YiaU is a LysR family transcriptional regulator from Gammaproteobacteria. The sequence used here, which may represent a single domain, was: MTKLQLKYRELKIISVIAASENISHAATVLGIAQANVSKYLADFESKVGLKVFDRTTRQLMLTPFGTALLPYINDMLDRNEQLNNFIADYKHEKRGRVTIYAPTGIITYLSKHVIDKIKRYR

The site considered was a largely helical surface with both nonpolar and polar side chains. The binder was a nanobody, numbered sequentially rather than by an antibody scheme, with this starting sequence: EVQLVESGGGLVQAGGSLRLFCAASGFPVGAFYMAWLRQAPGKRREWVADISTTGRTRYADSVKDRFTISRDNAKNTVSLQMNSLKPEDTAIYFCARLYPFFDPNSPNVDGGVAYWGQGTQVTVSS

The predicted pose of the binder on its target:
Amino acid sequence: MTKLQLKYRELKIISVIAASENISHAATVLGIAQANVSKYLADFESKVGLKVFDRTTRQLMLTPFGTALLPYINDMLDRNEQLNNFIADYKHEKRGRVTIYAPTGIITYLSKHVIDKIKRYR
Amino acid sequence: EVQLVESGGGLVQAGGSLRLFCAASGFPVGAFYMAWLRQAPGKRREWVADISTTGRTRYADSVKDRFTISRDNAKNTVSLQMNSLKPEDTAIYFCARLYPFFDPNSPNVDGGVAYWGQGTQVTVSS
């Protein structure tokens, strides 16, 4: 099977369209022209070979395929956000490490980000 | 059609507990970020908690360790367990379906909400 090379931007657009249930509203949320949203949706459906949305009504409704697909898309977007948060936390800890180690005496290296991560995994 | 129906609100004494339920129809709750928001009289709507499609939860500092959001995909419901209630928790509580990338620190949290329920009143007496 050919590899569907799905890009993050495509997944984000599909997710926003599903949440908006309206191409015009999705365009506003995404900050791009409505015609571009429609094109991205059509290109995505052509690439995967299945309809994600049913366009027989004024509002876009998820097809059975779209309903089954959406959790996978949103899981990938959620995981990407988690990765971004990790990178940001790591950069803040590293920057704070240089600044915080100016005082005299022994310093326990515990940042708010480390404590917050420990709480999340408990 | 998309519907969110909250229940479980009521009058409770300070220190008590209450469990809110949100029955969703027209979409699977597991496919979207779901949230609870609240609005006290004369105040702006504020974010309380949300749950991601993978089950990751976030809480406002004011309710952390006292409230627990959960989701039941089989029943298509979202719930909020509220413990150690305080008078300042008095508000109308709304179940919400969020857009992706909702920012709870935004000055306008309403802009990140795709659908609201009608809300359920929670009153915590002193």

None of these nanobodies was made or assayed; all structures and outcomes were computed. Each variant was built on the incumbent, the best design up to that point.

The first variant combined T54V in CDR2 with R97I in CDR3. Neither original residue had assignable contacts, since the starting design could not be placed reliably on YiaU. Predicted affinity was essentially unchanged, and the placement remained uncertain.

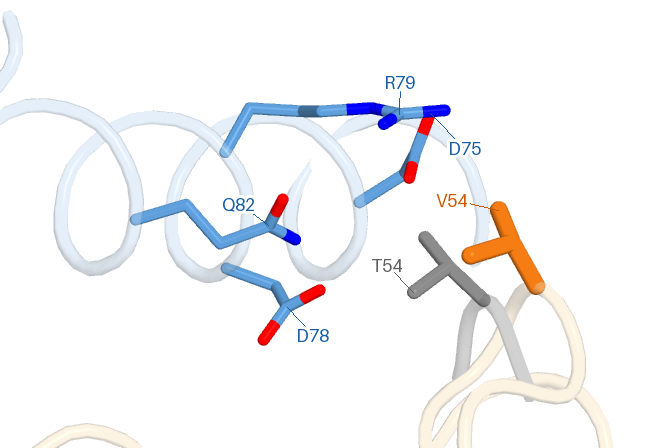
T54V beside target Asp75, Asp78, Arg79 and Gln82, with the old side chain gray, the new one orange and target residues blue. Dashes in these pictures mark polar contacts in a single prediction; the text goes by what most predictions agree on, which may be fewer bonds.

D110E and Y115K altered CDR3 residues whose contacts were likewise unknown. The pair was predicted to improve binding, and this variant became the incumbent. A defined pose emerged, with binder Lys115 forming a salt bridge to target Glu21 and binder Glu110 lacking a consistent partner. Charge pairing may have helped, although neither mutation was examined alone.

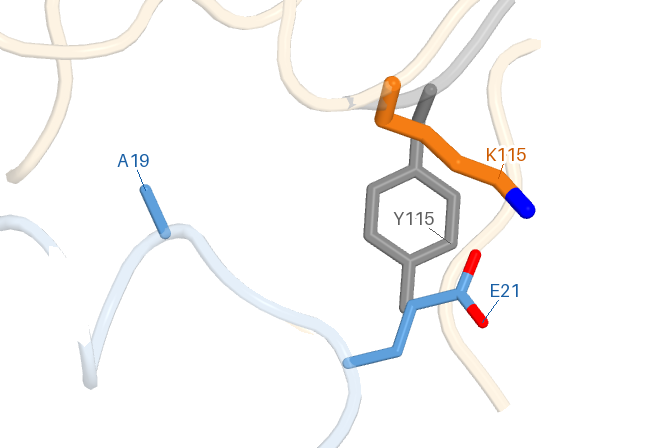
Y115K with target Ala19 and Glu21.

P107E replaced a CDR3 proline that made no persistent contact with YiaU. It was predicted to be tolerated but, like other neutral changes, was not retained. The glutamate also found no partner, which probably explained the indifference.

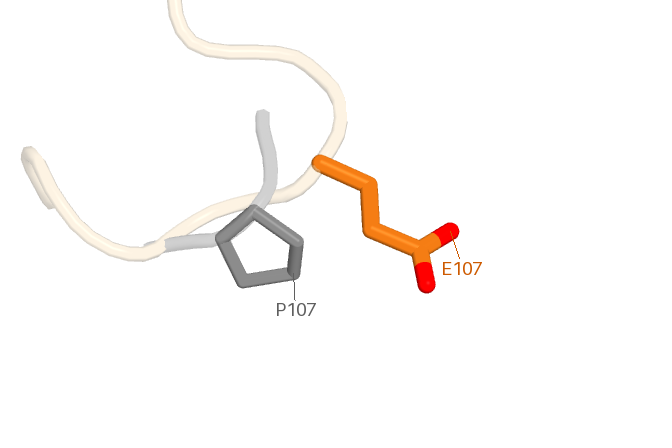
P107E, with no target residue near enough to draw.

In CDR1, F32I removed a ring lying against target Ala18, Ala19 and Leu70. The calculation showed no clear preference. Isoleucine reached only Ala18, and binder Ala31 and Arg56 lost contacts, perhaps offset by a new hydrogen bond from binder Arg97 to the target Ala18 backbone.

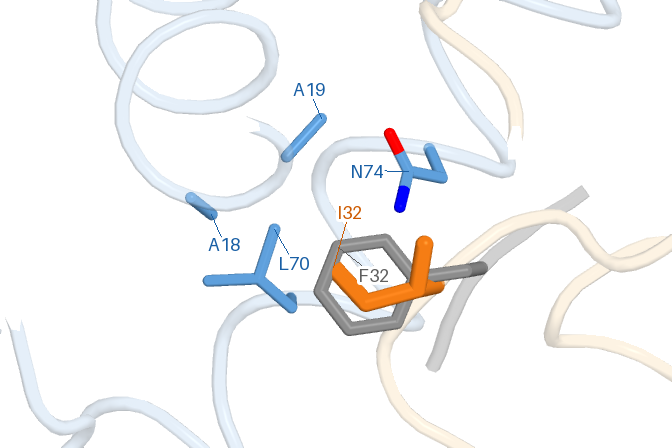
F32I with target Ala18, Ala19, Leu70 and Asn74.

Y99G deleted the CDR3 side chain that covered target Val16, Ala19 and Val29. Predicted affinity was far lower, and the nanobody no longer had a reliable pose. Uncovering this hydrophobic patch was a likely cause, possibly compounded by the flexibility of glycine.

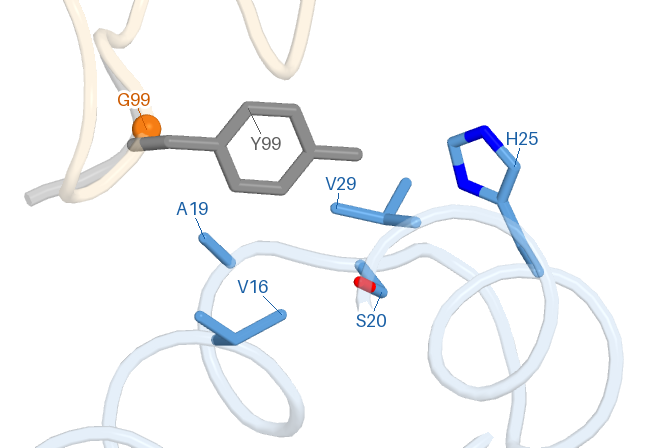
Y99G superimposed on the earlier pose, with target Val16, Ala19 and Val29.

T53R put a long cation in place of a CDR2 threonine resting against target Asn74. It was predicted to be severely damaging. No dependable pose remained to explain why, although arginine may have been too large for the space.

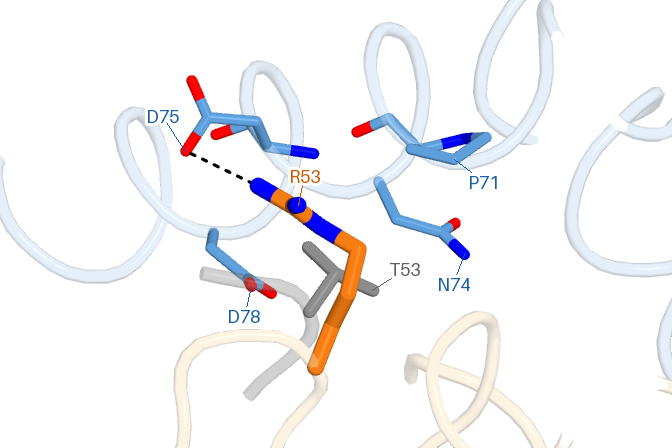
T53R with target Pro71, Asn74, Asp75 and Asp78.

R97V shortened a CDR3 arginine that touched target Ala19 and hydrogen-bonded to its backbone. Predicted affinity hardly moved. Valine only grazed Ala19, and binder Thr53, Arg56 and Phe101 lost packing, while binder Tyr99 gained a possibly compensating hydrogen bond to target Ser20.

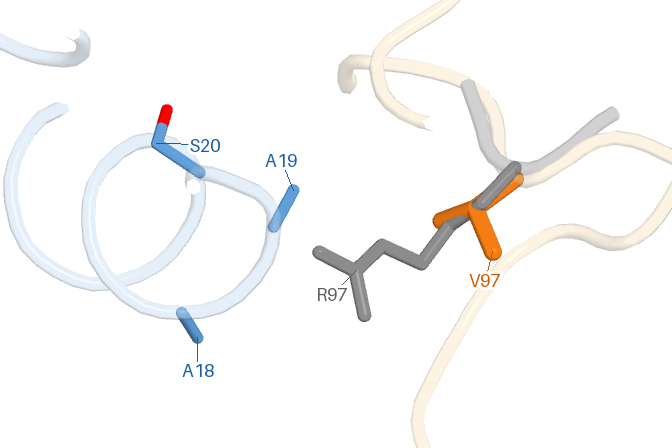
R97V with target Ala18, Ala19 and Ser20.

P100S exchanged a CDR3 proline seated against target Ser15, Val16 and Leu77. The mutation was predicted to be tolerated. Serine kept the Leu77 contact and hydrogen-bonded to Ser15, and binder Tyr99 bonded to target Ser20, suggesting that polar interactions made up for lost packing.

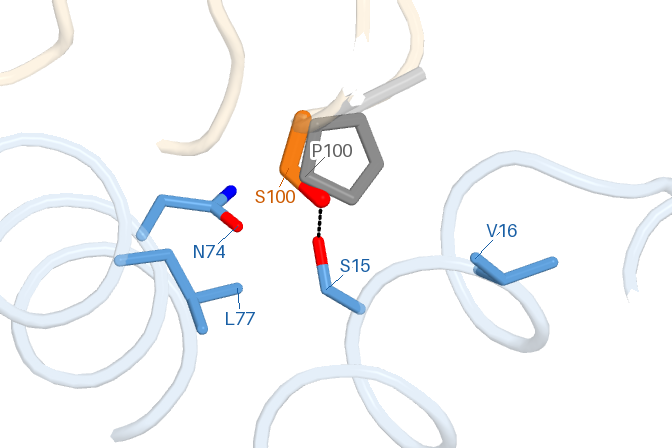
P100S with target Ser15, Val16 and Leu77.

Y99S substituted a small hydroxyl-bearing residue for the tyrosine over target Val16, Ala19 and Val29. The calculation strongly disfavored it, and the pose became uncertain. Serine is less flexible than glycine, so the missing ring offered a better explanation for both results than loop mobility.

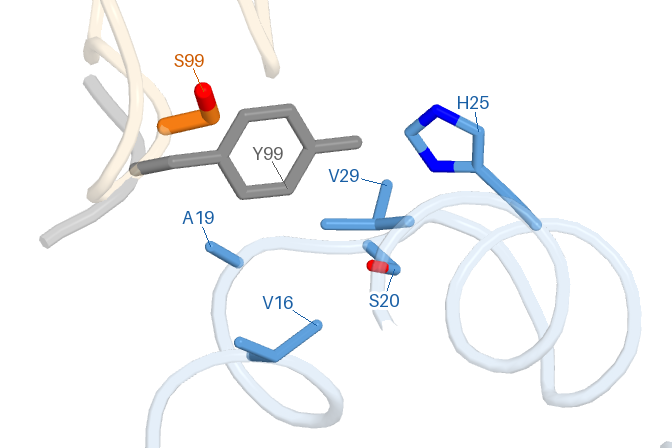
Y99S with target Val16, Ala19 and Val29.

S52P, at a CDR2 serine that only brushed target Asp78, was paired with Y99N, at the tyrosine on the hydrophobic patch. Together they were predicted to destabilize the complex greatly, leaving no trustworthy placement. This fitted a need for a large side chain at binder position 99, though proline may also have distorted CDR2.

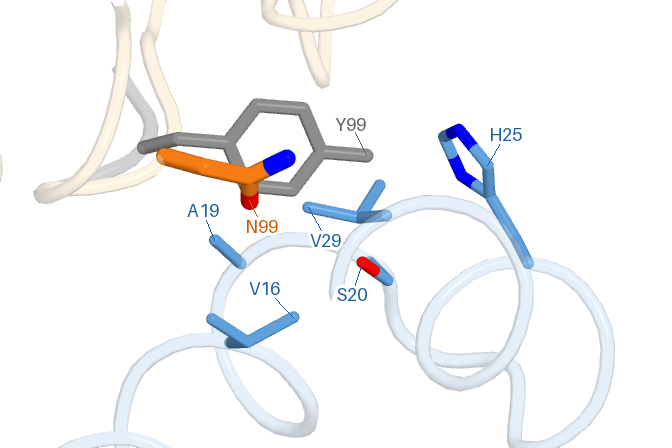
Y99N with target Val16, Ala19, Ser20, His25 and Val29.

A31I enlarged a CDR1 alanine that contacted target Leu70 and Pro71 and hydrogen-bonded through its backbone to target Asn74. It was predicted to be advantageous and was carried forward. Isoleucine kept the same partners, plausibly covering the nonpolar surface more fully. Elsewhere, binder Tyr99 bonded to target Ser20 and binder Phe101 reached target Lys12, while binder Phe32 and Thr53 lost packing, so the benefit may not have been purely local.

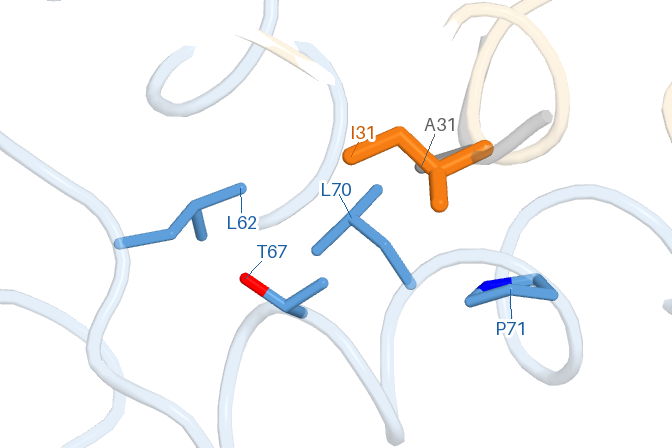
A31I with target Leu62, Thr67, Leu70 and Pro71.

S52R lengthened the CDR2 serine at the edge of target Asp78. Predicted affinity was much higher, making this the incumbent. Arginine lay along Asp78 and formed salt bridges with it and target Glu81, apparently reaching acidic groups that serine could not engage. Binder Thr53 and the Thr54 backbone also gained hydrogen bonds to target Asp75, although binder Tyr33 lost one to Asp78.

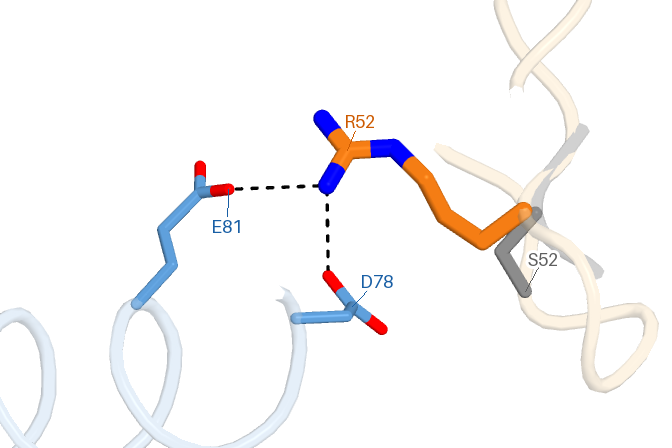
S52R with target Asp78 and Glu81.

T54R changed the CDR2 threonine that now touched target Asp75 and bonded to it through its backbone. The predicted effect was neutral. Arginine formed a salt bridge with Asp75, but the hydrogen bonds from binder positions 53 and 54 disappeared, suggesting an even exchange.

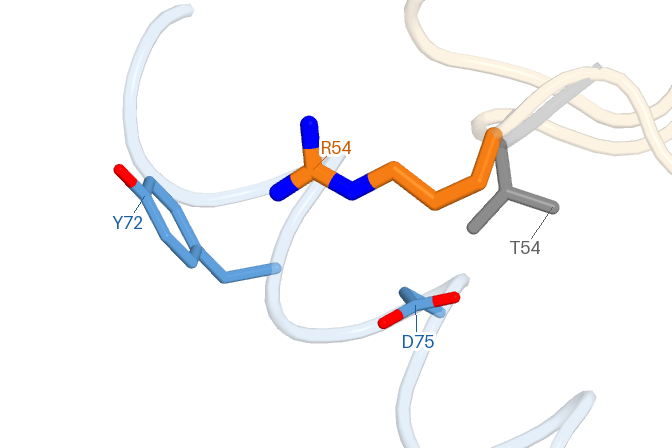
T54R with target Tyr72 and Asp75.

F32I, at the ring against target Ala18 and Ala19, was combined with K115D, at a lysine that by now had no regular partner. This variant was predicted to impair binding. Isoleucine retained only Ala19, which aspartate scarcely reached. Binder Arg97 lost a salt bridge to target Glu21, and binder Tyr99 disengaged from target Ser20. Since F32I had been tolerated on an earlier incumbent, repulsion between the new aspartate and Glu21 was a plausible but unisolated cause.

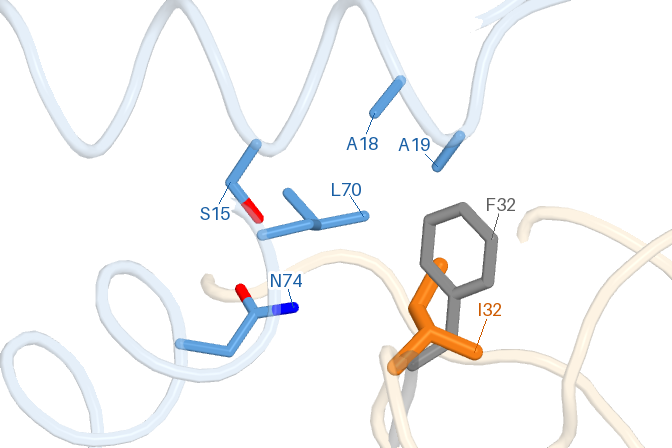
F32I with target Ser15, Ala18, Ala19 and Leu70.

R58A removed a CDR2 arginine paired with target Glu81, while R97Y replaced the arginine engaging target Ala19 and Glu21. The combination was predicted to be tolerated. Both salt bridges vanished, but tyrosine still rested on Ala19 and binder Pro28 met target Thr67. These particular bridges perhaps contributed little net stability.

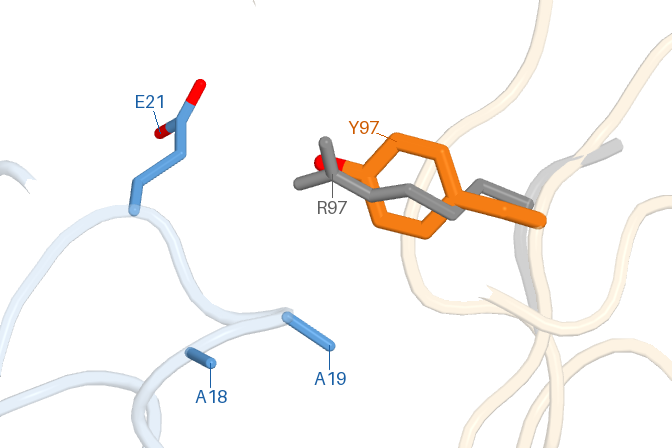
R97Y with target Ala18, Ala19 and Glu21.

L98Q introduced an amide at a CDR3 leucine in marginal contact with target Ala19. The calculation neither favored nor disfavored it. Binder Tyr99 lost its packing against target Ser20, but glutamine remained as peripheral as leucine, presumably making its polarity unimportant.

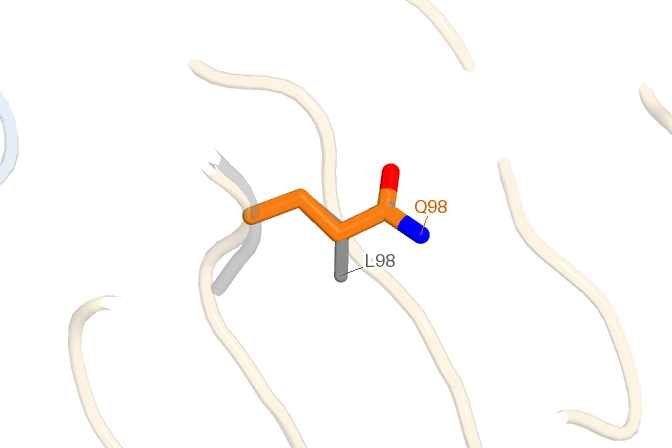
L98Q, with no target residue within drawing distance.

K115R preserved the charge of the unpartnered CDR3 lysine. Predicted affinity stayed about the same. Arginine formed a salt bridge to target Glu21, whose benefit may have been cancelled by the cost of desolvating and ordering the side chain.

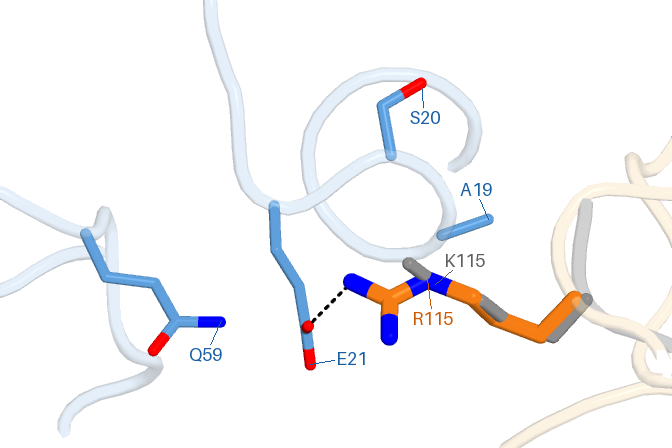
K115R with target Ala19, Ser20, Glu21 and Gln59.

R52Y and P100Q replaced the arginine bridging target Asp78 and Glu81 and the proline against target Ser15, Val16 and Leu77. They were predicted to destabilize the complex. Tyrosine kept only packing with Asp78, and glutamine only with Leu77, while binder Thr53, Thr54 and Arg58 also lost interactions. Given the S52R result, the missing charge probably mattered, although glutamine could have contributed.

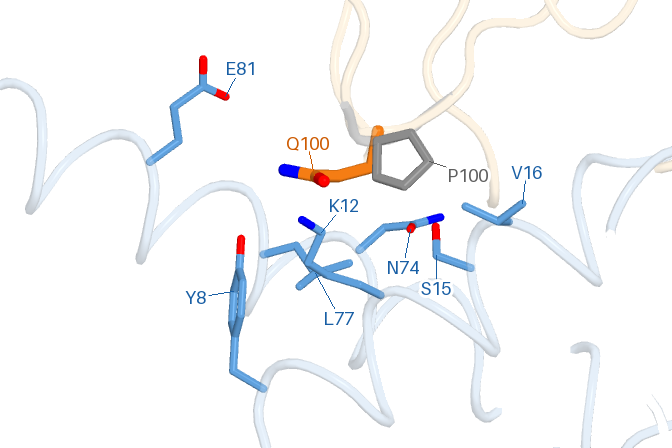
P100Q with target Lys12, Ser15, Val16 and Leu77.

The best design overall was therefore the incumbent established by S52R, which also carried A31I, D110E and Y115K. Its interface was modelled with confidence, and its predicted affinity was far higher than that of the starting design. Its sequence was: EVQLVESGGGLVQAGGSLRLFCAASGFPVGIFYMAWLRQAPGKRREWVADIRTTGRTRYADSVKDRFTISRDNAKNTVSLQMNSLKPEDTAIYFCARLYPFFDPNSPNVEGGVAKWGQGTQVTVSS

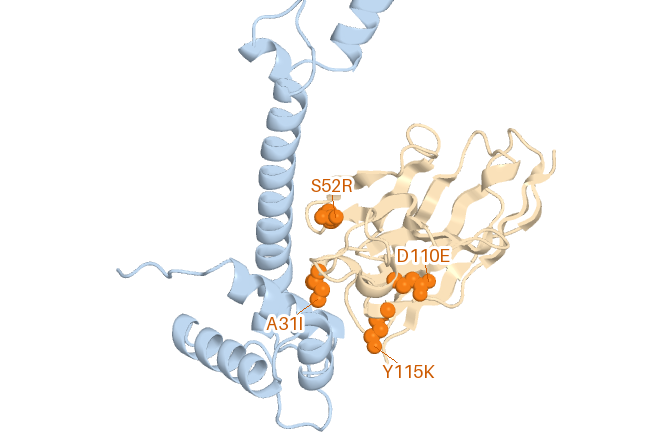
The final complex, with YiaU pale blue, the nanobody pale orange and side chains differing from the start as orange spheres.

Taken together, the predictions favored a binder that covered the nonpolar patches of YiaU and complemented its acidic helix. In CDR3 they favored tyrosine at position 99, over target Val16, Ala19 and Val29, with proline or serine at 100; binder Phe101 shared this patch but was never varied. In CDR1 they preferred the larger aliphatic isoleucine to alanine at position 31, against target Leu70 and Pro71. In CDR2 they favored a long cation, arginine, at position 52, reaching target Asp78 and Glu81.

Positive charge was not favored indiscriminately: in the established interface, adding or removing salt bridges at binder positions 54, 58, 97 and 115 could leave predicted affinity unchanged. The calculations argued most clearly against small residues at binder position 99 and arginine at 53. With less certainty, because the mutations came in pairs, they also argued against an acidic residue at 115 and against exchanging the arginine at 52 for a neutral aromatic ring.